# Fitting a nanobody to a halobacterial reductase

How does a binder cover greasy side chains when charged and polar groups lie right beside them? That was the problem posed by this site on our target, a nitroreductase/quinone reductase family protein from Halobacteria. Every structure and binding outcome here was computed rather than measured.

Our target: MSRLLRSPLHPLVSDSIMLLTFTGSKTGREYTTPVGYWVKNGHLIVTTQSPWWRNLKGGQPVSMQVQGQHREGIATPHPDPEDATQYIKEFIDRHGTDATRRLGIRIRGDREPTLDELEAGVEGTVVIDIELTDDKPPVR

Our starting nanobody: QVQLQESGGGLVQPGGSLRLSCAASGSIDSPDFMGWYRQPPGKQREWVATITIDGTPFYADSVKGRFAISRDNAKNTVYLQMNDLKPEDTAVYYCNAILNLRESWGQGTQVTVSS

Co-folded model of the target and the binder:
């Protein structure tokens, strides 16, 4: 079986999905979308290449169904590619080179990606940084 | 880039069932997420169900208990079993997949529940 460098028994991809609900800036209506996420210093980090991130400009309230719980927060988009590169580099530094391939960053061998490879791999990606605002314990 | 092909749409009476399929091609890797959205007539596209690569399903509240999503990673295919169909389930159903931060969409398949 051909796998990513992480085994199918590495459920972070599957255990790292949540439902994100936000308000459309033009319509005033709520929209719910599934997103992948990871945790950084108690924040939930989401990446997207879809234009719905524009509804979050300026930091906007969101609600989430994450790990079986309803949570609330402020979601701030970071459309600058340098920001996306920094978030993704930090994720890779914490989780090892296996994370590089999970994010679709093409490199040969087992080396760490160069800055140029990271920047190319994150092209078109917007990072959304979600700070939890409810009185519940941090998401782990 | 992943290419998606839906099938299984059609006309069905209220209370009936349909099974949608969506095959992914154009990559040797299984998509991280596969799922379904729908667009009812005159309305915005809305999320229906998503399944992760390891088979964990998620559902919109409006379809919980009636719809079941599953996937076959060997065939890179996602299925949506739709039971107890209601007129409000009438929509174009779109397959969706995410692989390597890239989102792909199918062309859509029409589901019509006649009242």
């Amino acid at each position: 079986m051909s796998r990513l460098l992480r085994s199918p028994l590495h459920p972070l991809v599957s255990d790292s999905i949540m439902l994100l609900t936000f308000t459309g800036s033009k319509t005033g209506r709520e929209y719910t979308t599934p997103v992948g996420y990871w945790v950084k210093n108690g924040h939930l980090i989401v990446t997207t290449q879809s234009p719905w991130w524009r509804n979050l400009k300026g930091g906007q309230p969101v609600s989430m169904q994450v790990q079986g719980q309803h949570r609330e927060g402020i979601a701030t988009p970071h459309p600058d590619p340098e920001d996306a590169t920094q978030y993704i580099k930090e994720f890779i530094d914490r989780h090892g080179t296996d994370a590089t391939r999970r994010l679709g960053i093409r490199i040969r061998g087992d080396r760490e990606p160069t800055l140029d490879e990271l920047e190319a791999g994150v092209e078109g990606t917007v990072v959304i940084d979600i700070e939890l605002t409810d009185d519940k314990p941090p998401v782990r | 880039q992943v290419q998606l092909q839906e099938s299984g749409g059609g006309l069905v009476q209220p209370g009936g069932s349909l099974r949608l399929s969506c095959a992914a091609s154009g990559s040797i890797d299984s998509p991280d997420f596969m799922g379904w959205y729908r667009q009812p007539p005159g309305k915005q596209r809305e999320w229906v169900a998503t399944i992760t690569i390891d088979g964990t399903p998620f559902y919109a509240d409006s379809v919980k208990g009636r719809f079941a999503i599953s996937r076959d990673n060997a065939k890179n295919t996602v299925y949506l079993q739709m039971n107890d169909l209601k007129p409000e389930d009438t929509a174009v159903y779109y397959c969706n997949a995410i692989l390597n931060l890239r989102e792909s969409w199918g062309q859509g398949t029409q589901v019509t529940v006649s009242s």

Residues are numbered sequentially along each chain, not by an antibody scheme. Each mutant was made from, and compared with, the best design so far, the incumbent.

## CDR2 and the target's strands

The T50K mutant was set against the incumbent, and its predicted binding was far inferior. Binder Thr50 had rested on target Pro34; with lysine, no reliable complex emerged. A long, charged side chain probably suited that nonpolar ring poorly.

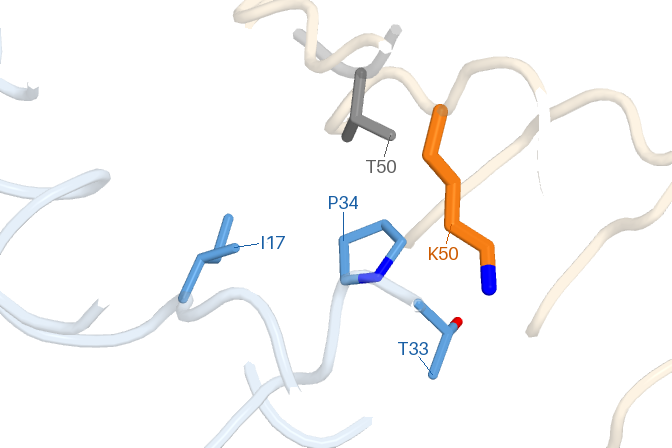
T50K near target Ile17, Thr33 and Pro34, with the old side chain gray, the new one orange and target residues blue. In every panel, a dashed line is a polar contact in that particular model; the text goes by what most predictions agree on, which may be fewer bonds.

T52D/F58H appeared to impair predicted binding severely. Binder Thr52 and Phe58 had both leaned on target Ile17, and the mutant could not be placed with confidence. Surrounding an isoleucine with more polar groups may have been costly, though either swap could have been responsible.

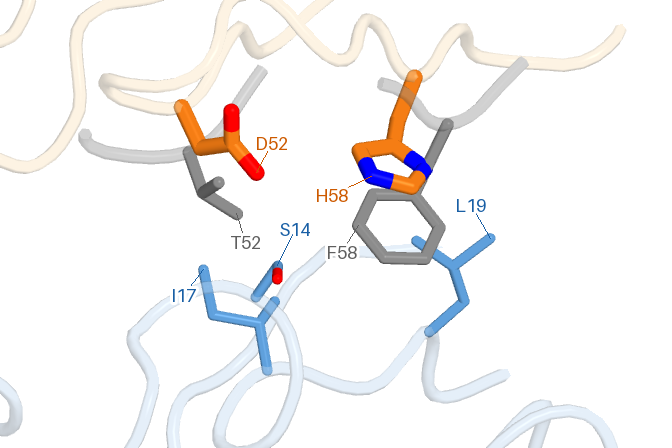
T52D/F58H near target Ser14, Ile17 and Leu19.

The takeaway for T52N/L101Q: predicted binding deteriorated sharply. Binder Thr52 had touched target Ile17, and binder Leu101 target Leu103. Both swaps offered amides to hydrocarbon partners, which might explain why no convincing pose remained.

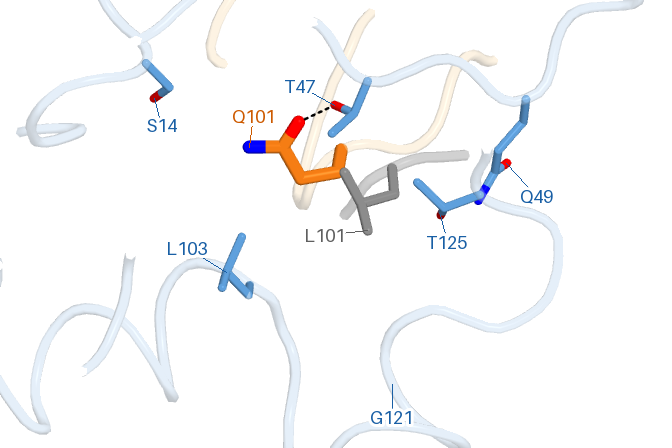
L101Q near target Gln49 and Leu103.

## CDR1 and its neighbouring loops

With D29V/L101N, binding would probably be about unchanged, by prediction. Binder position 29 had no steady partner either way, and Asn101 still met target Leu103, although the nanobody shifted and its Phe33 left target Gly36. So an amide at 101 could be tolerated, at least in this pairing.

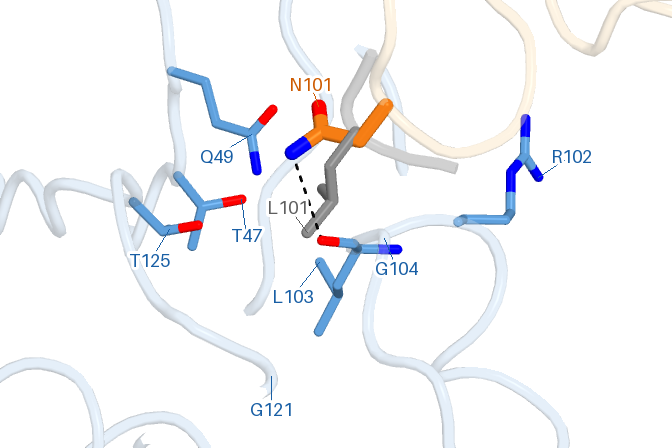
L101N near target Gln49, Leu103 and Gly104.

Set against the incumbent, F33H was indistinguishable in modelled binding. Binder His33 kept phenylalanine's contact with target Ile17 but lost Gly36, suggesting that a smaller ring could do most of the job.

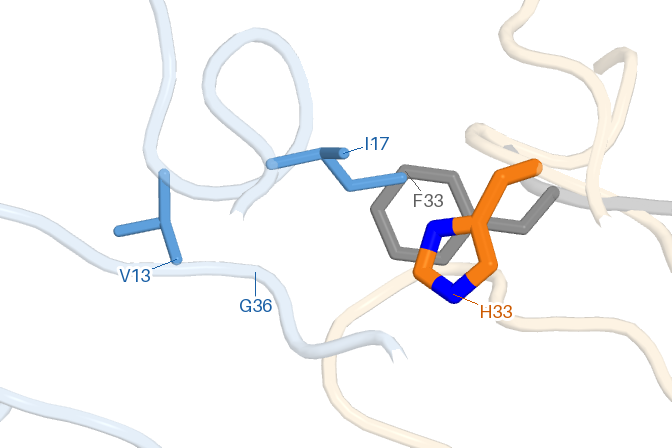
F33H near target Val13, Ile17 and Gly36.

F33Y/R102E appeared to damage computed binding badly. Binder Phe33 had covered target Ile17 and Gly36, while binder Arg102 lay against target Gln49. With no trustworthy pose, we could not separate the added hydroxyl from the charge reversal.

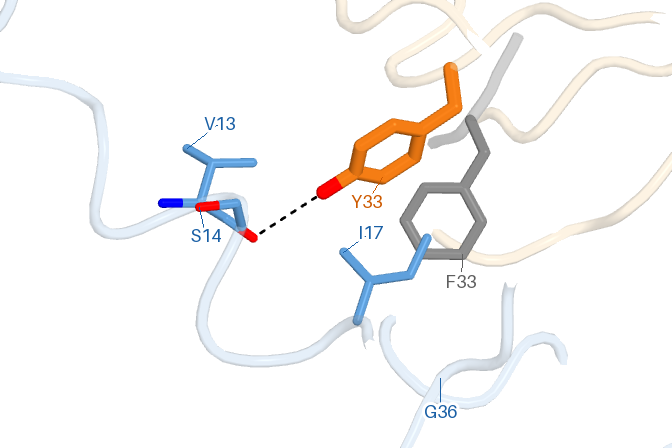
F33Y near target Val13, Ile17 and Gly36.

For D32E, the message was that predicted binding deteriorated. Binder Asp32 had sat against target Val13, and glutamate left the complex uncertain. Since the charge was unchanged, the extra length was the likely problem.

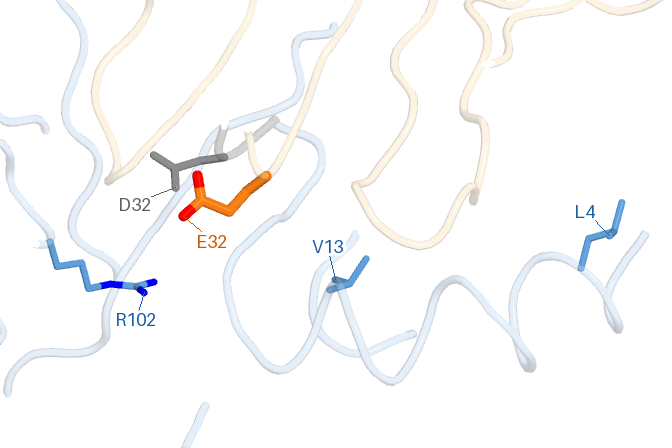
D32E near target Leu4, Val13 and Arg102.

D32S/T56P would be expected to leave binding much as it was. Binder Ser32 gave up target Val13 and only grazed Arg101 and Gly104; binder position 56 found no lasting partner. In the shifted pose, binder Asp29 formed a salt bridge with target Arg106, and binder Leu101 reached target Ile105 and Val122, perhaps compensating.

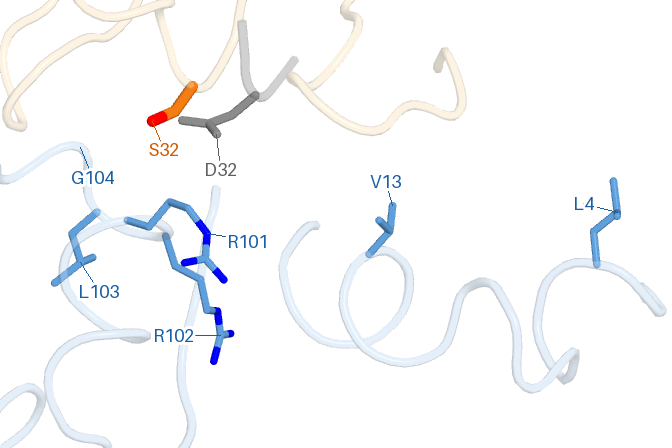
D32S near target Val13, Arg101 and Gly104.

Compared with the incumbent, D32A/R102T had inferior predicted binding. Binder Ala32 left target Val13 and scarcely reached the target's Arg102. Binder position 102 traded packing against target Gln49 for a backbone hydrogen bond. The nanobody also moved, taking its Thr52 off target Ile17, a plausible part of the cost.

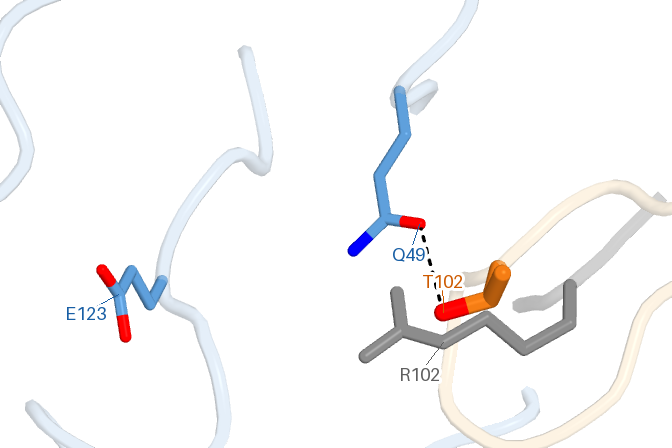
R102T near target Gln49 and Glu123.

## Along CDR2

T50L/L101M appeared to impair modelled binding. Binder Thr50 and Leu101 had met target Pro34 and Leu103, respectively, and the mutant had no dependable pose. Both replacements were nonpolar, so hydrophobicity alone was apparently insufficient.

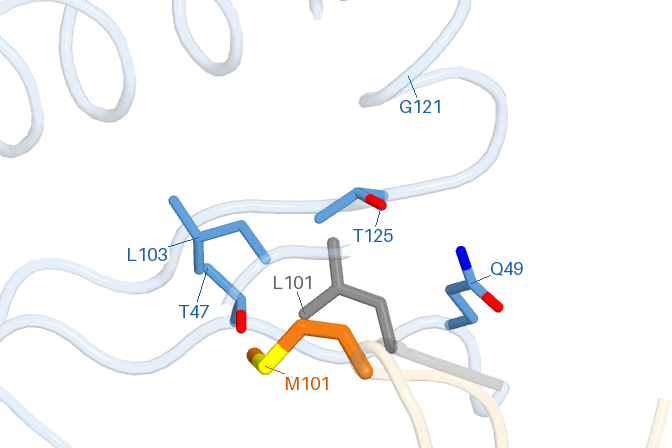
L101M, laid onto the earlier design's pose, near target Gln49 and Leu103.

The takeaway for D54S: predicted binding improved. Binder Asp54 had sat near target Asp15, negative beside negative, whereas serine merely brushed target Ser14. The gain therefore probably came from relieving repulsion. This mutant replaced the starting design as incumbent.

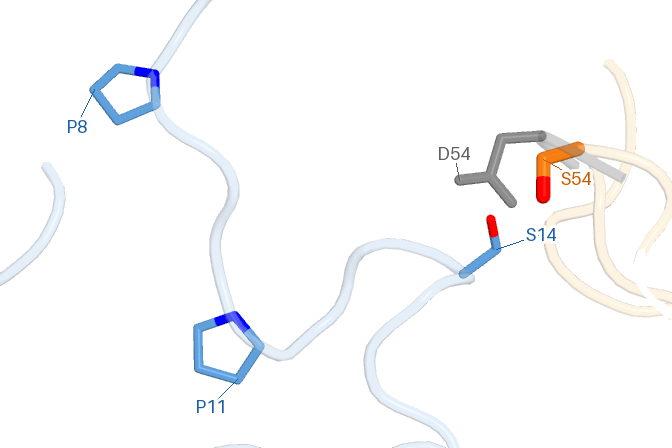
D54S near target Pro8, Pro11 and Ser14.

## CDR3, CDR1 and the target's helices

With F33W/L101P, binding would be expected to improve greatly. Binder Trp33 kept target Ile17 and Gly36 and added Val35. In the incumbent, binder Leu101 had touched target Leu12, Ile88 and Leu103; proline met Phe91 and Leu103, keeping the backbone hydrogen bond to target Gln49.

Binder Asp29 and Asp32 gained salt bridges to target Arg101 and Arg102, respectively. Against that, binder Asn100 lost its packing, binder Glu103 lost a hydrogen bond to target Ser50, and binder Lys43 approached the like-charged target Arg29. A broader ring and a stiffer loop may both have helped, but neither swap was tested alone. Both were carried forward.

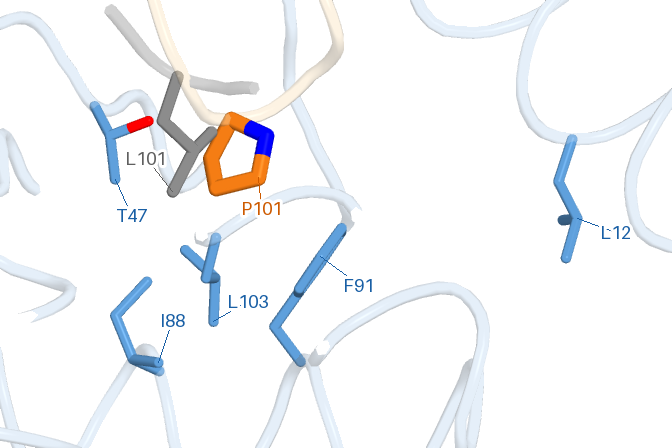
L101P near target Ile88, Phe91 and Leu103.

L99D was set against this new incumbent, and its computed binding was inferior. Binder Leu99 had lain against target Arg102, which aspartate hardly touched despite its opposite charge. The pose shifted, and the salt bridges from binder Asp29 and Asp32 disappeared. New contacts from binder Trp33 and Asn100 evidently did not make up the difference.

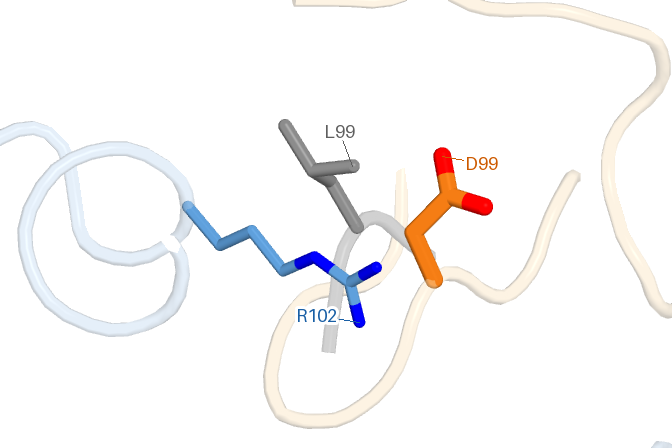
L99D beside target Arg102.

N100I appeared to have no real effect on predicted binding. Binder Ile100 kept the backbone hydrogen bond to target Arg102 and added packing against target Val13 and Phe91. The contacts did not explain the lack of gain, and the incumbent stayed.

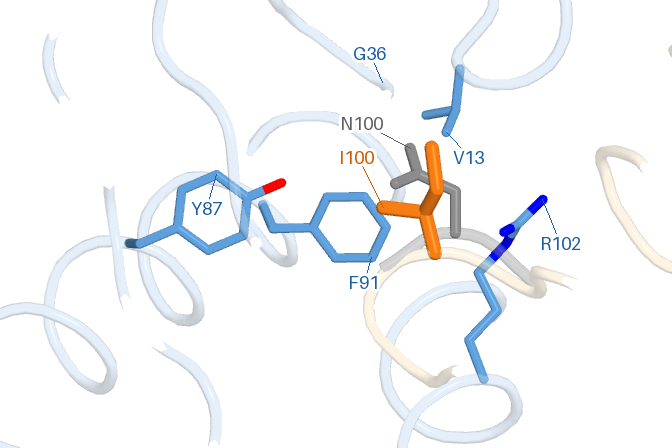
N100I near target Val13, Phe91 and Arg102.

For N100L/R102A, the upshot was that modelled binding deteriorated. Binder Leu100 kept the backbone bond and reached target Val13. Binder Ala102 still touched target Leu103 but lacked arginine's hydrogen bond to the target's Gly121 backbone. Binder Pro101 and Glu103 also lost backbone bonds to target Gln49, so the polar losses may have outweighed the added packing.

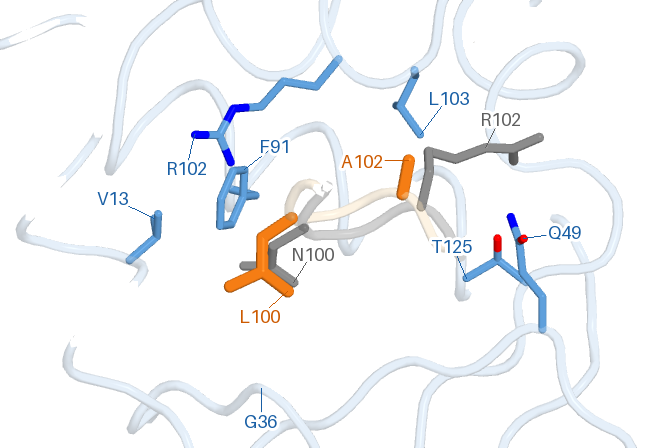
N100L/R102A near target Val13, Gln49 and Leu103.

With L99A, binding would probably be compromised, the prediction said. Binder Ala99 still met target Arg102, but the nanobody shifted. Its Thr52 left target Ile17, its Arg102 left target Leu103, and its Pro101 moved a backbone bond from target Gln49 to Thr47. Leucine's bulk may have been helping to position this version of the loop.

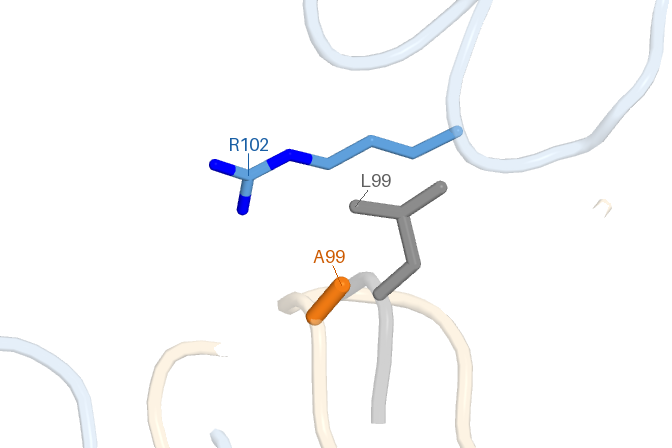
L99A beside target Arg102.

L99A/N100I was set against the incumbent, and its predicted binding was superior. Binder Ala99 now only skimmed target Arg102, while binder Ile100 kept its backbone bond to that residue and nestled against target Val13, Tyr87 and Phe91. Binder Thr52 gained target Ser14, and binder Pro101 let go of Phe91.

Separately, one swap had been unfavorable and the other neutral. Perhaps shrinking position 99 let isoleucine settle far enough to reach Tyr87, while isoleucine supplied the anchoring that alanine lacked. Both were kept.

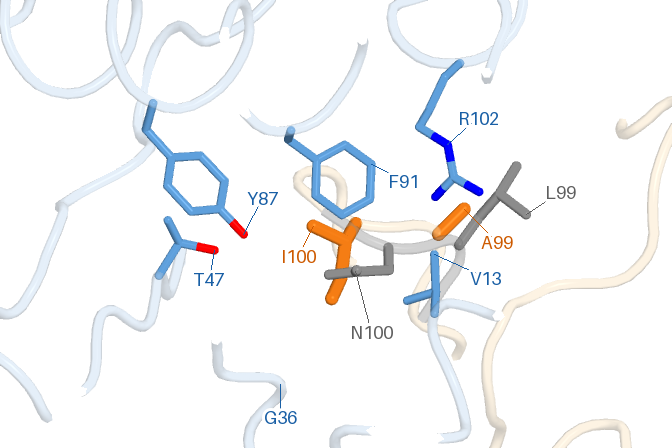
L99A/N100I near target Val13, Tyr87, Phe91 and Arg102.

## The whole interface

The best design overall carried F33W/D54S/L99A/N100I/L101P. It had a confidently modelled interface and far better predicted binding than the start.

Its sequence: QVQLQESGGGLVQPGGSLRLSCAASGSIDSPDWMGWYRQPPGKQREWVATITISGTPFYADSVKGRFAISRDNAKNTVYLQMNDLKPEDTAVYYCNAIAIPRESWGQGTQVTVSS

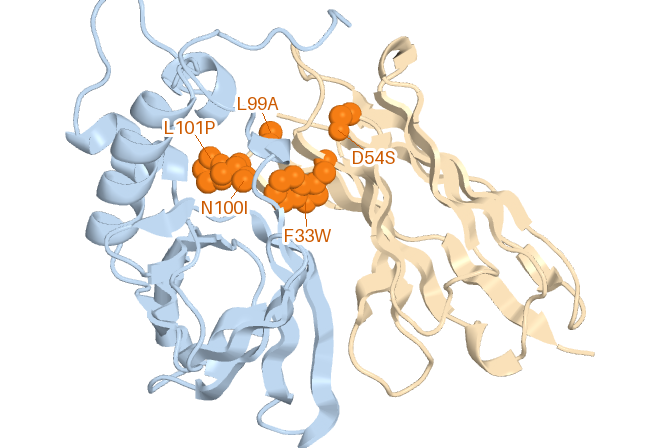
The final complex, with the target pale blue, the binder pale orange and side chains that differ from the start as orange spheres.

So what did this target want? Over its strands, the predictions favored aromatic and compact, uncharged side chains: binder Trp33, Thr52 and Phe58 around target Ile17, and binder Trp47 and Thr50 on target Pro34. They favored neutral serine at binder position 54, and retained the short acid at 32, paired with target Arg102.

In CDR3, they favored small Ala99 together with hydrophobic Ile100 against the target's helices, followed by Pro101, whose benefit was seen only alongside Trp33. Binder Arg102 and Glu103 supplied hydrogen bonds, the former to target Leu103 and the latter to target Thr48, Gln49 and Ser50.

The predictions argued against lysine at binder position 50, a longer acid at 32, an acid at 54 or 99, and trimming 99 without isoleucine at 100. Every mutant that replaced binder Thr52 or Arg102 also fared worse, though each carried a second swap. And they favored judging neighbouring swaps together, since a pair could achieve what neither did alone.